# Mutational analysis of a minibinder against a Heteroderinae BTB domain-containing protein

Target sequence: MSNSSSSNSRRKRLLNTGNGADVHFLVGEGDEKELLPAHKALLGTASDVFEAMFRFDAQNAPAAAAAAGTVPSEVIEPVEVPDVEVGAFKAILAFIYADDLRALNGDNAIAVLYAAKKYDVAGLVKFLCELFHREAEQCFCRI

Starting binder sequence: DEMEELVKKVEEVADEYEEEGIITKRMAKAAKRLIRFLYSEGDDEEAFYFAVFLVFFFFSLLKQQ

Structure prediction before any mutation:
Amino acid sequence: MSNSSSSNSRRKRLLNTGNGADVHFLVGEGDEKELLPAHKALLGTASDVFEAMFRFDAQNAPAAAAAAGTVPSEVIEPVEVPDVEVGAFKAILAFIYADDLRALNGDNAIAVLYAAKKYDVAGLVKFLCELFHREAEQCFCRI
Amino acid sequence: DEMEELVKKVEEVADEYEEEGIITKRMAKAAKRLIRFLYSEGDDEEAFYFAVFLVFFFFSLLKQQ
């Protein structure tokens, strides 16, 4: 991704403020649940899973509106993601929006990998797999 | 089912490493979720690859202690 620091900062700010958000995710379980605003176009470009999810919603919107008798512009039901840790979901968003890997650490890497696999964030999956492969080689090569 | 046995083995290793303090409870939970998700997708080759991947990652953390 050929982004300048300025472009990544603008997209990261869009994520942080939620300006123009057209989807919300209710992520996590129990007391750690968090509602995260996001942008379908950015997510769909980065993830075939998100793209398919939003295409399906768009295709069914006329039928759902017809069944309800109206198209309430304010009816926003969040997408529930109870099986993904909030920090892991934030990490895949940071990657999608800004190619930002700074949230990754040894404690959260597996949780982030799960989220990336679940939502088919291929660039992040590849990065994590390559990182772990390099770590494994270094560990065995030291012997 | 050979893949189910592999998944159970990964889960056992995760629980064992958590008990020994090599990985956190959060890491063990995430590992079990990941391997079960991959198994449920039915792509045995990918599930095998990530099973090995998880074991090597856990081993690398042990060596950092």
């Amino acid at each position: 991704m050929s982004n300048s620091s300025s472009s990544n900062s603008r997209r990261k700010r869009l994520l942080n403020t939620g300006n123009g958000a057209d989807v919300h995710f209710l992520v996590g379980e129990g007391d750690e649940k968090e509602l995260l605003p996001a942008h379908k176009a950015l997510l769909g470009t980065a993830s075939d899973v998100f793209e398919a999810m939003f295409r399906f919603d768009a295709q069914n919107a006329p039928a759902a509106a017809a069944a309800a008798g109206t198209v309430p512009s304010e009816v926003i039901e969040p997408v529930e993601v109870p099986d993904v840790e909030v920090g892991a979901f934030k990490a895949i968003l940071a990657f999608i929006y800004a190619d930002d890997l700074r949230a990754l650490n040894g404690d959260n890497a597996i949780a982030v990998l799960y989220a990336a696999k679940k939502y088919d964030v291929a660039g992040l999956v590849k990065f994590l797999c390559e990182l772990f492969h390099r770590e494994a080689e270094q560990c065995f090569c030291r012997i | 089912d050979e893949m189910e046995e592999l998944v159970k083995k990964v889960e056992e290793v995760a629980d064992e490493y958590e008990e020994e303090g090599i990985i956190t409870k959060r890491m063990a939970k995430a590992a079990k979720r990941l391997i079960r998700f991959l198994y449920s997708e039915g792509d045995d080759e990918e599930a095998f690859y990530f099973a090995v991947f998880l074991v090597f990652f856990f081993f690398s953390l042990l060596k950092q202690q």

The target was a BTB domain-containing protein from Heteroderinae, possibly a single domain of it. The 65-residue binder lay across a largely helical site, covering target I110, L113, Y114, C129 and F132 with nonpolar side chains from its helices 2 and 3. Target E29, E85 and K117 supplied salt bridges, and target D107 a hydrogen bond.

All structures and binding outcomes described here were computed from models of the complex, and none was measured. Each variant was built from and compared with the reference, meaning the best design up to that point.

## 1. A31→F, L38→N and F58→V

Together, A31→F, L38→N and F58→V were predicted to be strongly unfavorable for binding. In the reference, binder A31 (helix 2) and F58 (helix 3) both rested against target I110, while binder L38 grazed target K117. The variant could not be placed reliably on the target. Altered packing around I110 may have contributed, but no single mutation could be blamed.

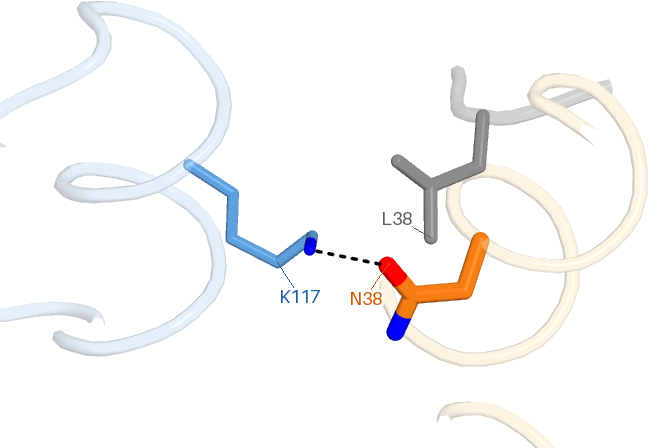
Binder L38→N near target K117, with the old side chain in gray, the new one in orange and the target residue in blue. Throughout, dashed lines are the polar contacts of just the one model drawn; the text counts only contacts that most of the models share.

## 2. A31→I

With A31→I alone, binding was expected to fall far below that of the reference. The isoleucine still met target I110, but the binder shifted: its E46 lost the salt bridge to target K117, and its F50 and F53 left target L113. The larger, branched side chain probably did not fit the space that alanine had occupied.

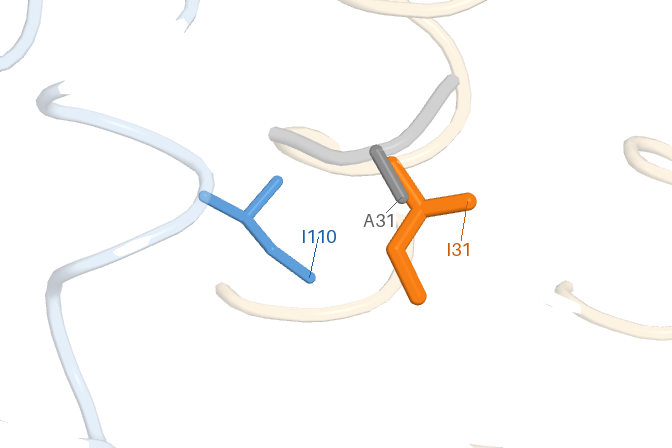
Binder A31→I beside target I110.

## 3. F56→R

According to the model, F56→R likely enhanced binding. Binder F56, in helix 3, had lain against target F140, whereas the arginine found no stable partner. Binder M27 gained contact with target I110, and binder K29 lost its salt bridge to target E29. These contacts did not readily explain the gain, although a charged side chain may suit a partly exposed position. This variant became the reference.

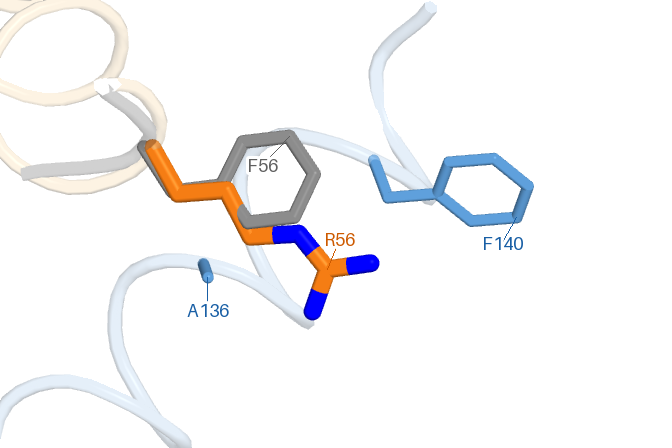
Binder F56→R with target A136 and F140.

## 4. K63→A

K63→A was predicted to leave complex formation about the same. The lysine, late in binder helix 3, had leaned on target C139, and alanine kept no lasting contact. That interaction therefore appeared dispensable, but the reference was retained.

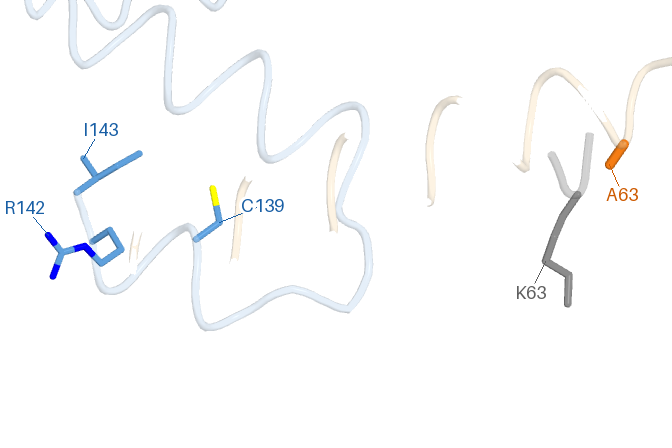
Binder K63→A with target C139, R142 and I143.

## 5. F37→L, F57→N and K63→N

Benchmarked against the reference, the variant carrying F37→L, F57→N and K63→N ranked far lower for predicted binding. Binder L37 preserved the contacts with target Y114, K117 and K118, but binder N57 lost target I110 and F132, and binder N63 lost target C139. The binder also moved, breaking the hydrogen bond from its T24 to target D107. Replacing the ring at position 57 with a small polar amide was a plausible cause, though it was not tested separately.

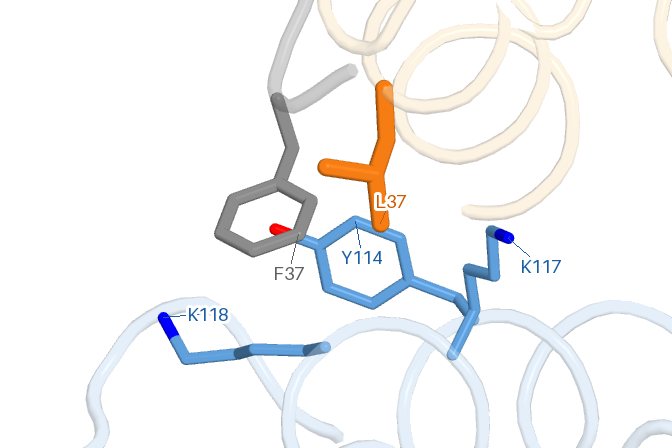
Binder F37→L with target Y114, K117 and K118.

## 6. M27→Q

When M27→Q was introduced into the reference, modeled binding weakened. The methionine, in binder helix 2, had contacted target D107 and I110, whereas glutamine hydrogen-bonded to the D107 backbone. The binder repositioned, gaining a salt bridge from its R26 to target E32 but losing the links from its T24 and E46 to target D107 and K117, respectively. The new polar contacts apparently did not repay those losses.

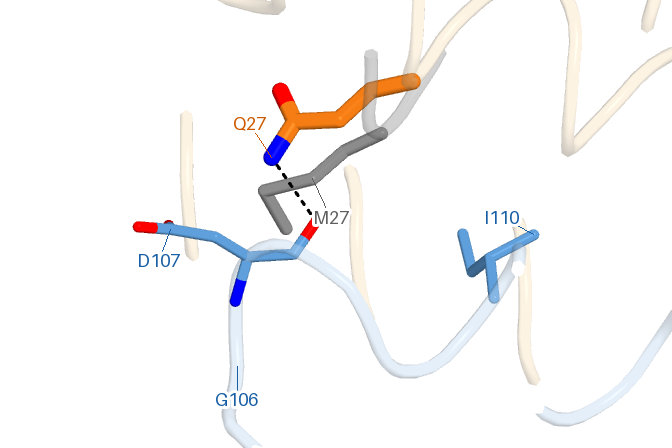
Binder M27→Q with target G106, D107 and I110.

## 7. K29→R, A31→N and F59→M

The combination of K29→R, A31→N and F59→M was computed to be highly unfavorable for binding. Binder K29 and A31 had only brushed target E29 and I110, respectively, and binder F59 had no persistent partner, yet the variant gave no dependable binding mode. Given the result for A31→I, crowding at position 31 was a reasonable but unproven explanation.

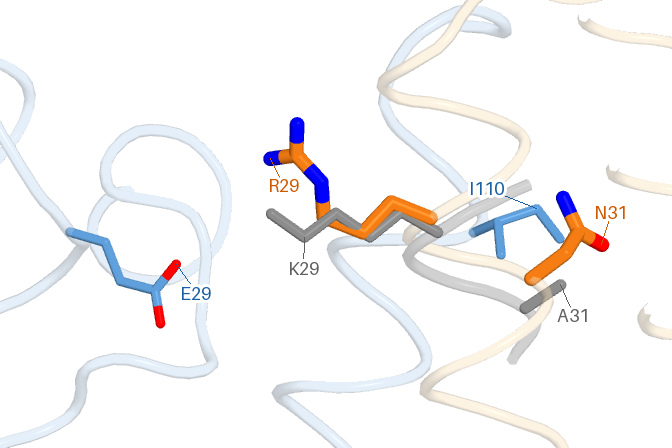
Binder A31→N and K29→R with target E29 and I110.

## 8. A30→G, F50→Y and Q64→R

In the model, A30→G, F50→Y and Q64→R jointly favored complex formation. Binder Q64 had made no stable contact, but the longer, cationic R64 formed a salt bridge with target E135 and a hydrogen bond to its backbone. Binder Y50 kept target K117 and C129 while giving up L113, and glycine at binder position 30 loosened the packing against target I110 and A111. The new anchor at the end of helix 3 may have driven the gain, although its effect was not isolated. All three mutations were carried into the new reference.

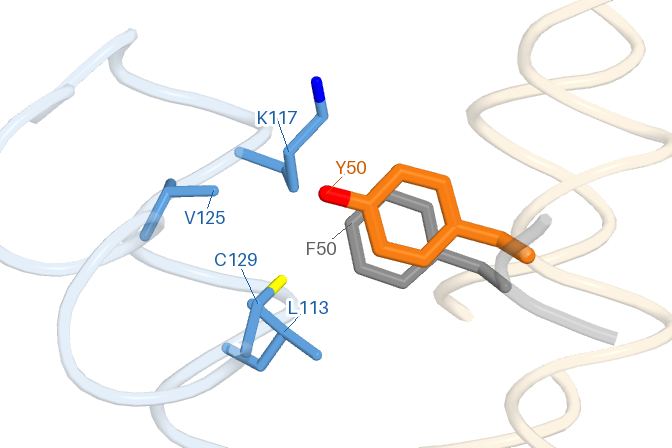
Binder F50→Y with target L113, K117, V125 and C129.

## 9. M27→Q

With M27→Q placed in the updated reference, binding was expected to decrease. Glutamine stayed against target D107, as methionine had, and added a hydrogen bond to the backbone of target G106. Binder R64, however, lost its hydrogen bond to the backbone of target E135. Losses in both backgrounds suggested that this position suited a nonpolar side chain better than an amide.

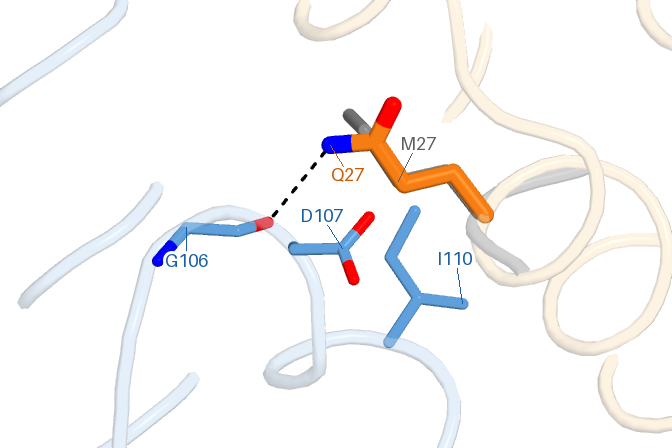
Binder M27→Q beside target G106, D107 and I110.

## 10. F37→Q

The model indicated that F37→Q likely diminished binding sharply. The ring of binder F37, in helix 2, had nestled among target Y114, K117 and K118, and with glutamine no trustworthy complex emerged. A tyrosine ring and the aliphatic stems of lysines offer a nonpolar surface that a flexible amide probably covered poorly.

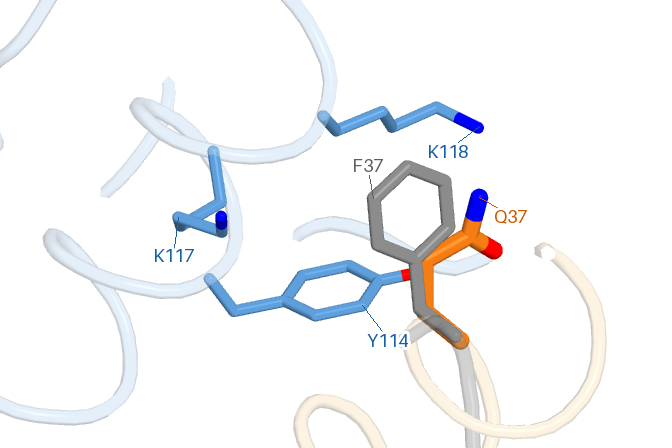
Binder F37→Q with target Y114, K117 and K118.

## 11. T24→S, G30→K and F57→A

Against the reference, the T24→S, G30→K and F57→A variant ranked far lower for predicted binding. Binder loop residue T24 had hydrogen-bonded to target D107, binder G30 had skimmed target I110, A111 and Y114, and binder F57 had covered target I110 and F132. The variant's placement was uncertain. Lysine may have crowded the target helix, or alanine may have left a cavity, but these effects could not be separated.

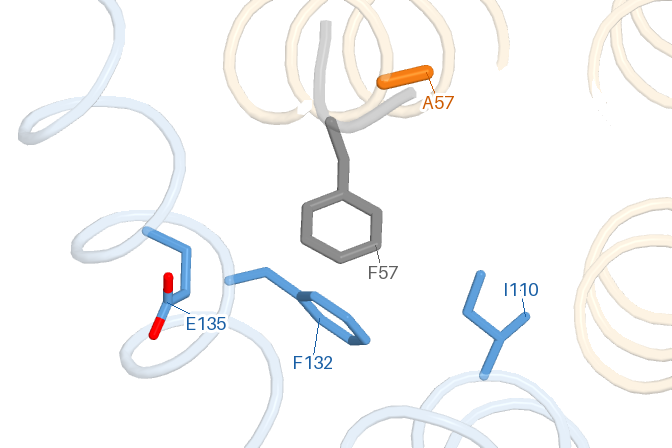
Binder F57→A, with the variant overlaid on the earlier design's pose, near target I110, F132 and E135.

## 12. F37→I

Introducing F37→I greatly weakened predicted binding. The contacts of binder F37 with target Y114, K117 and K118 gave way to a complex with no well-defined arrangement. Because isoleucine is also nonpolar, hydrophobicity alone seemed insufficient here, and the reach or flat face of the ring probably mattered.

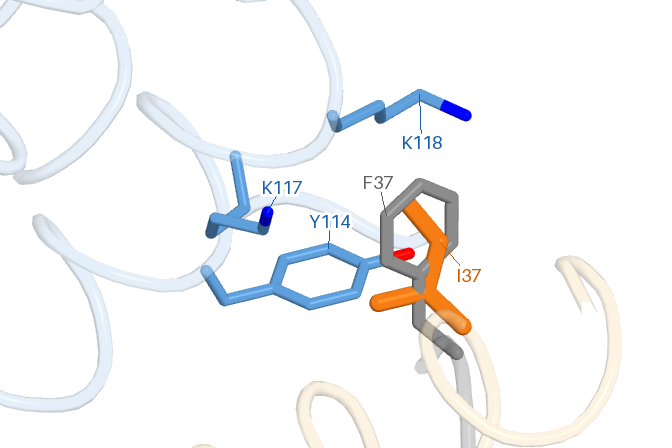
Binder F37→I with target Y114, K117 and K118.

## 13. F57→I

F57→I was predicted to be very unfavorable for binding. The isoleucine, in binder helix 3, met target A136 instead of I110 and F132. The binder shifted, and although its Y50 gained a hydrogen bond to target H133, its L34 and E46 both lost their hold on target K117. A shorter, branched side chain was apparently unable to span the patch that the ring had covered.

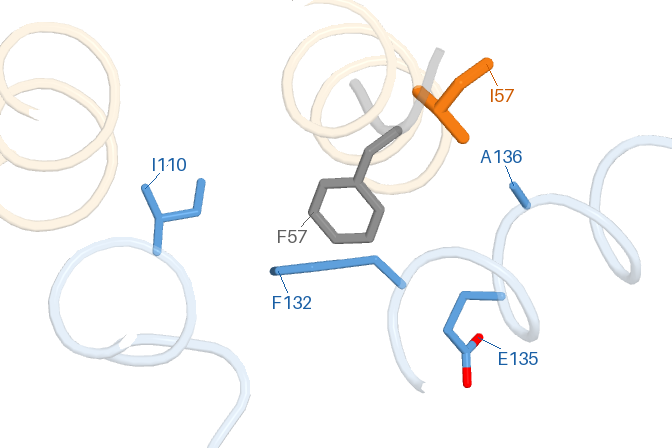
Binder F57→I with target I110, F132, E135 and A136.

## 14. R26→N, R33→I and F37→D

Once R26→N, R33→I and F37→D were combined in helix 2, binding was expected to drop steeply. Binder R26 had formed salt bridges with target E85 and D107, and binder R33 had hydrogen-bonded to the backbone of target D83. No reliable bound structure was obtained. Removing positive charge from this acidic region may have hurt, but earlier variants suggested that losing the ring of binder F37 could have sufficed.

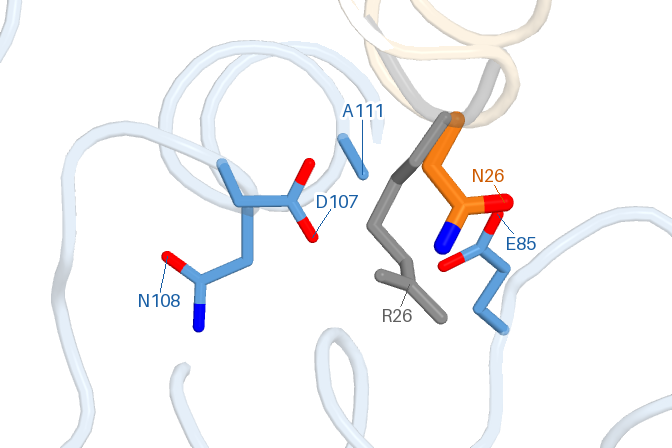
Binder R26→N, with the variant overlaid on the earlier design's pose, near target E85, D107, N108 and A111.

## 15. G30→L, A31→V and K63→A

By the model's account, G30→L, A31→V and K63→A likely reduced binding by a wide margin. Binder L30 reached target E85 and A111, binder V31 remained in marginal contact with target I110, and binder A63 lost target C139 and I143. Binder T24 also parted from target D107. Since K63→A had been neutral in an earlier background, added bulk at positions 30 and 31 was the likelier cause.

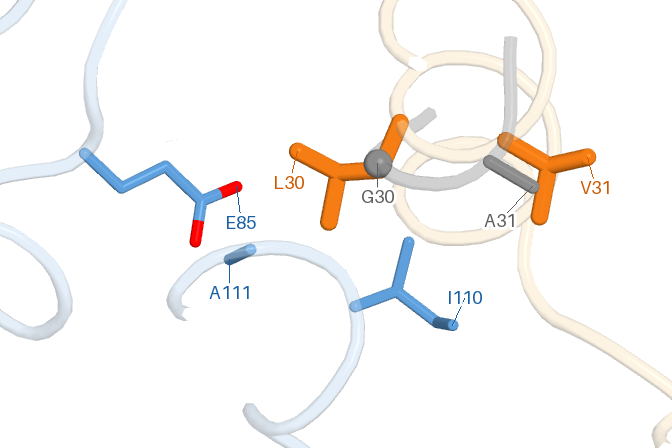
Binder G30→L and A31→V with target E85, I110 and A111.

## 16. F53→L

F53→L was predicted to favor complex formation. The leucine, in binder helix 3, retained target C129 and F132 and also reached H133. Nearby, binder Y50, R56 and F57 gained contacts with target L113, A136 and E135, respectively. A smaller hydrophobic side chain may have let the helix seat more closely. This variant became the reference.

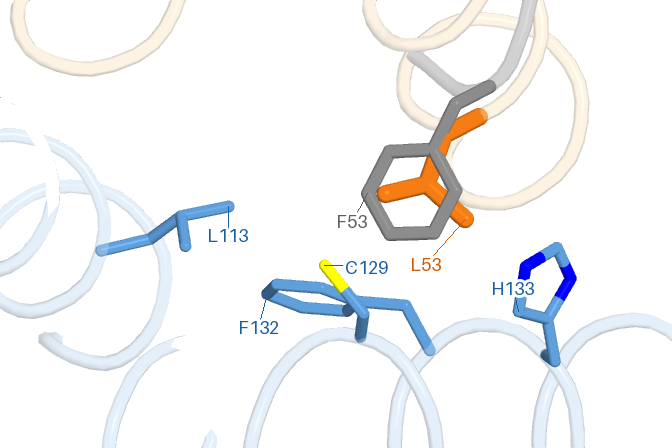
Binder F53→L with target L113, C129, F132 and H133.

## 17. F57→Y

Compared with the reference, the F57→Y variant ranked about equally for predicted binding. Tyrosine lay against target I110, F132 and E135, just as phenylalanine had. The shared ring appeared to be the important feature, with the hydroxyl merely tolerated. The mutation was not adopted.

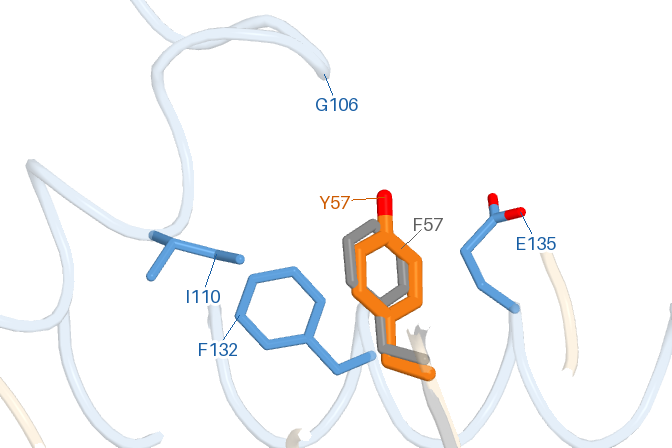
Binder F57→Y with target G106, I110, F132 and E135.

## 18. F58→L

When F58→L was introduced, modeled binding was essentially unchanged. Binder F58 had pressed against target I110, which leucine only just reached. Close packing from this helix 3 position thus seemed less important than from its neighbor, position 57. The reference was kept.

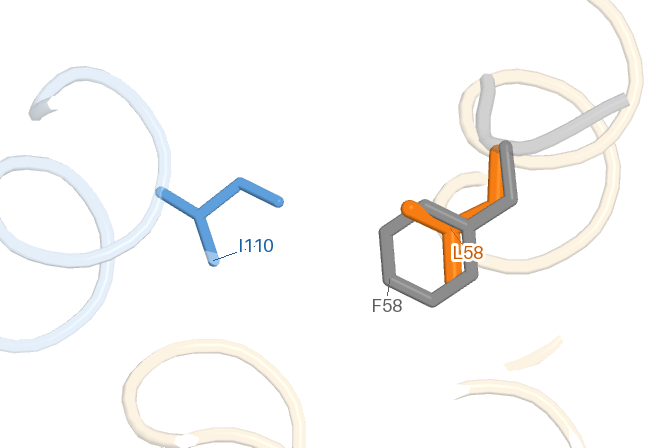
Binder F58→L beside target I110.

## Final design and target preferences

The best design was variant 16, which carried A30→G, F50→Y, F53→L, F56→R and Q64→R. It ranked far above the starting binder for predicted binding, and its interface was modeled with confidence.

Final binder sequence: DEMEELVKKVEEVADEYEEEGIITKRMAKGAKRLIRFLYSEGDDEEAFYYAVLLVRFFFSLLKRQ

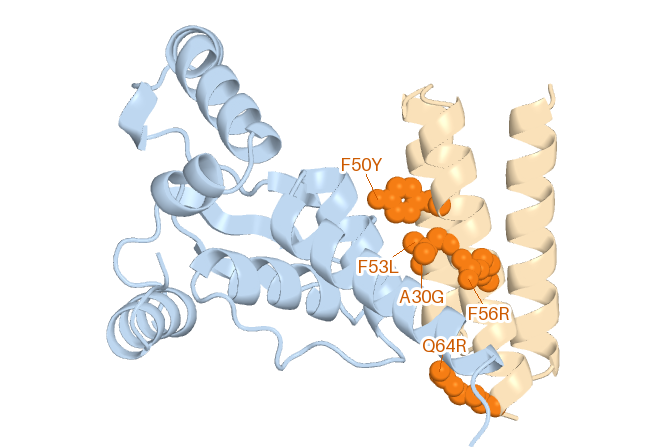
The final complex, with the target in pale blue, the binder in pale orange and side chains that differ from the start as orange spheres.

The predictions most clearly favored aromatic rings at binder positions 37 and 57: phenylalanine at 37, against target Y114, K117 and K118, and phenylalanine or tyrosine at 57, across target I110 and F132. Binder L34, Y50, L53 and L54 filled out the core, with leucine preferred to phenylalanine at 53. Methionine was preferred to glutamine at 27, and arginine to phenylalanine at 56, while leucine at 58 and alanine at 63 were tolerated.

Around this core, the favored design paired binder T24 with target D107, binder R26 with target E85 and D107, binder R33 with the target D83 backbone, binder E46 with target K117, and binder R64 with target E135. None of these polar pairings was tested alone.

The predictions argued against isoleucine or polar, non-aromatic replacements at binder positions 37 and 57. They also favored keeping position 31 small, and probably position 30 as well, where helix 2 passed close to target I110 and A111.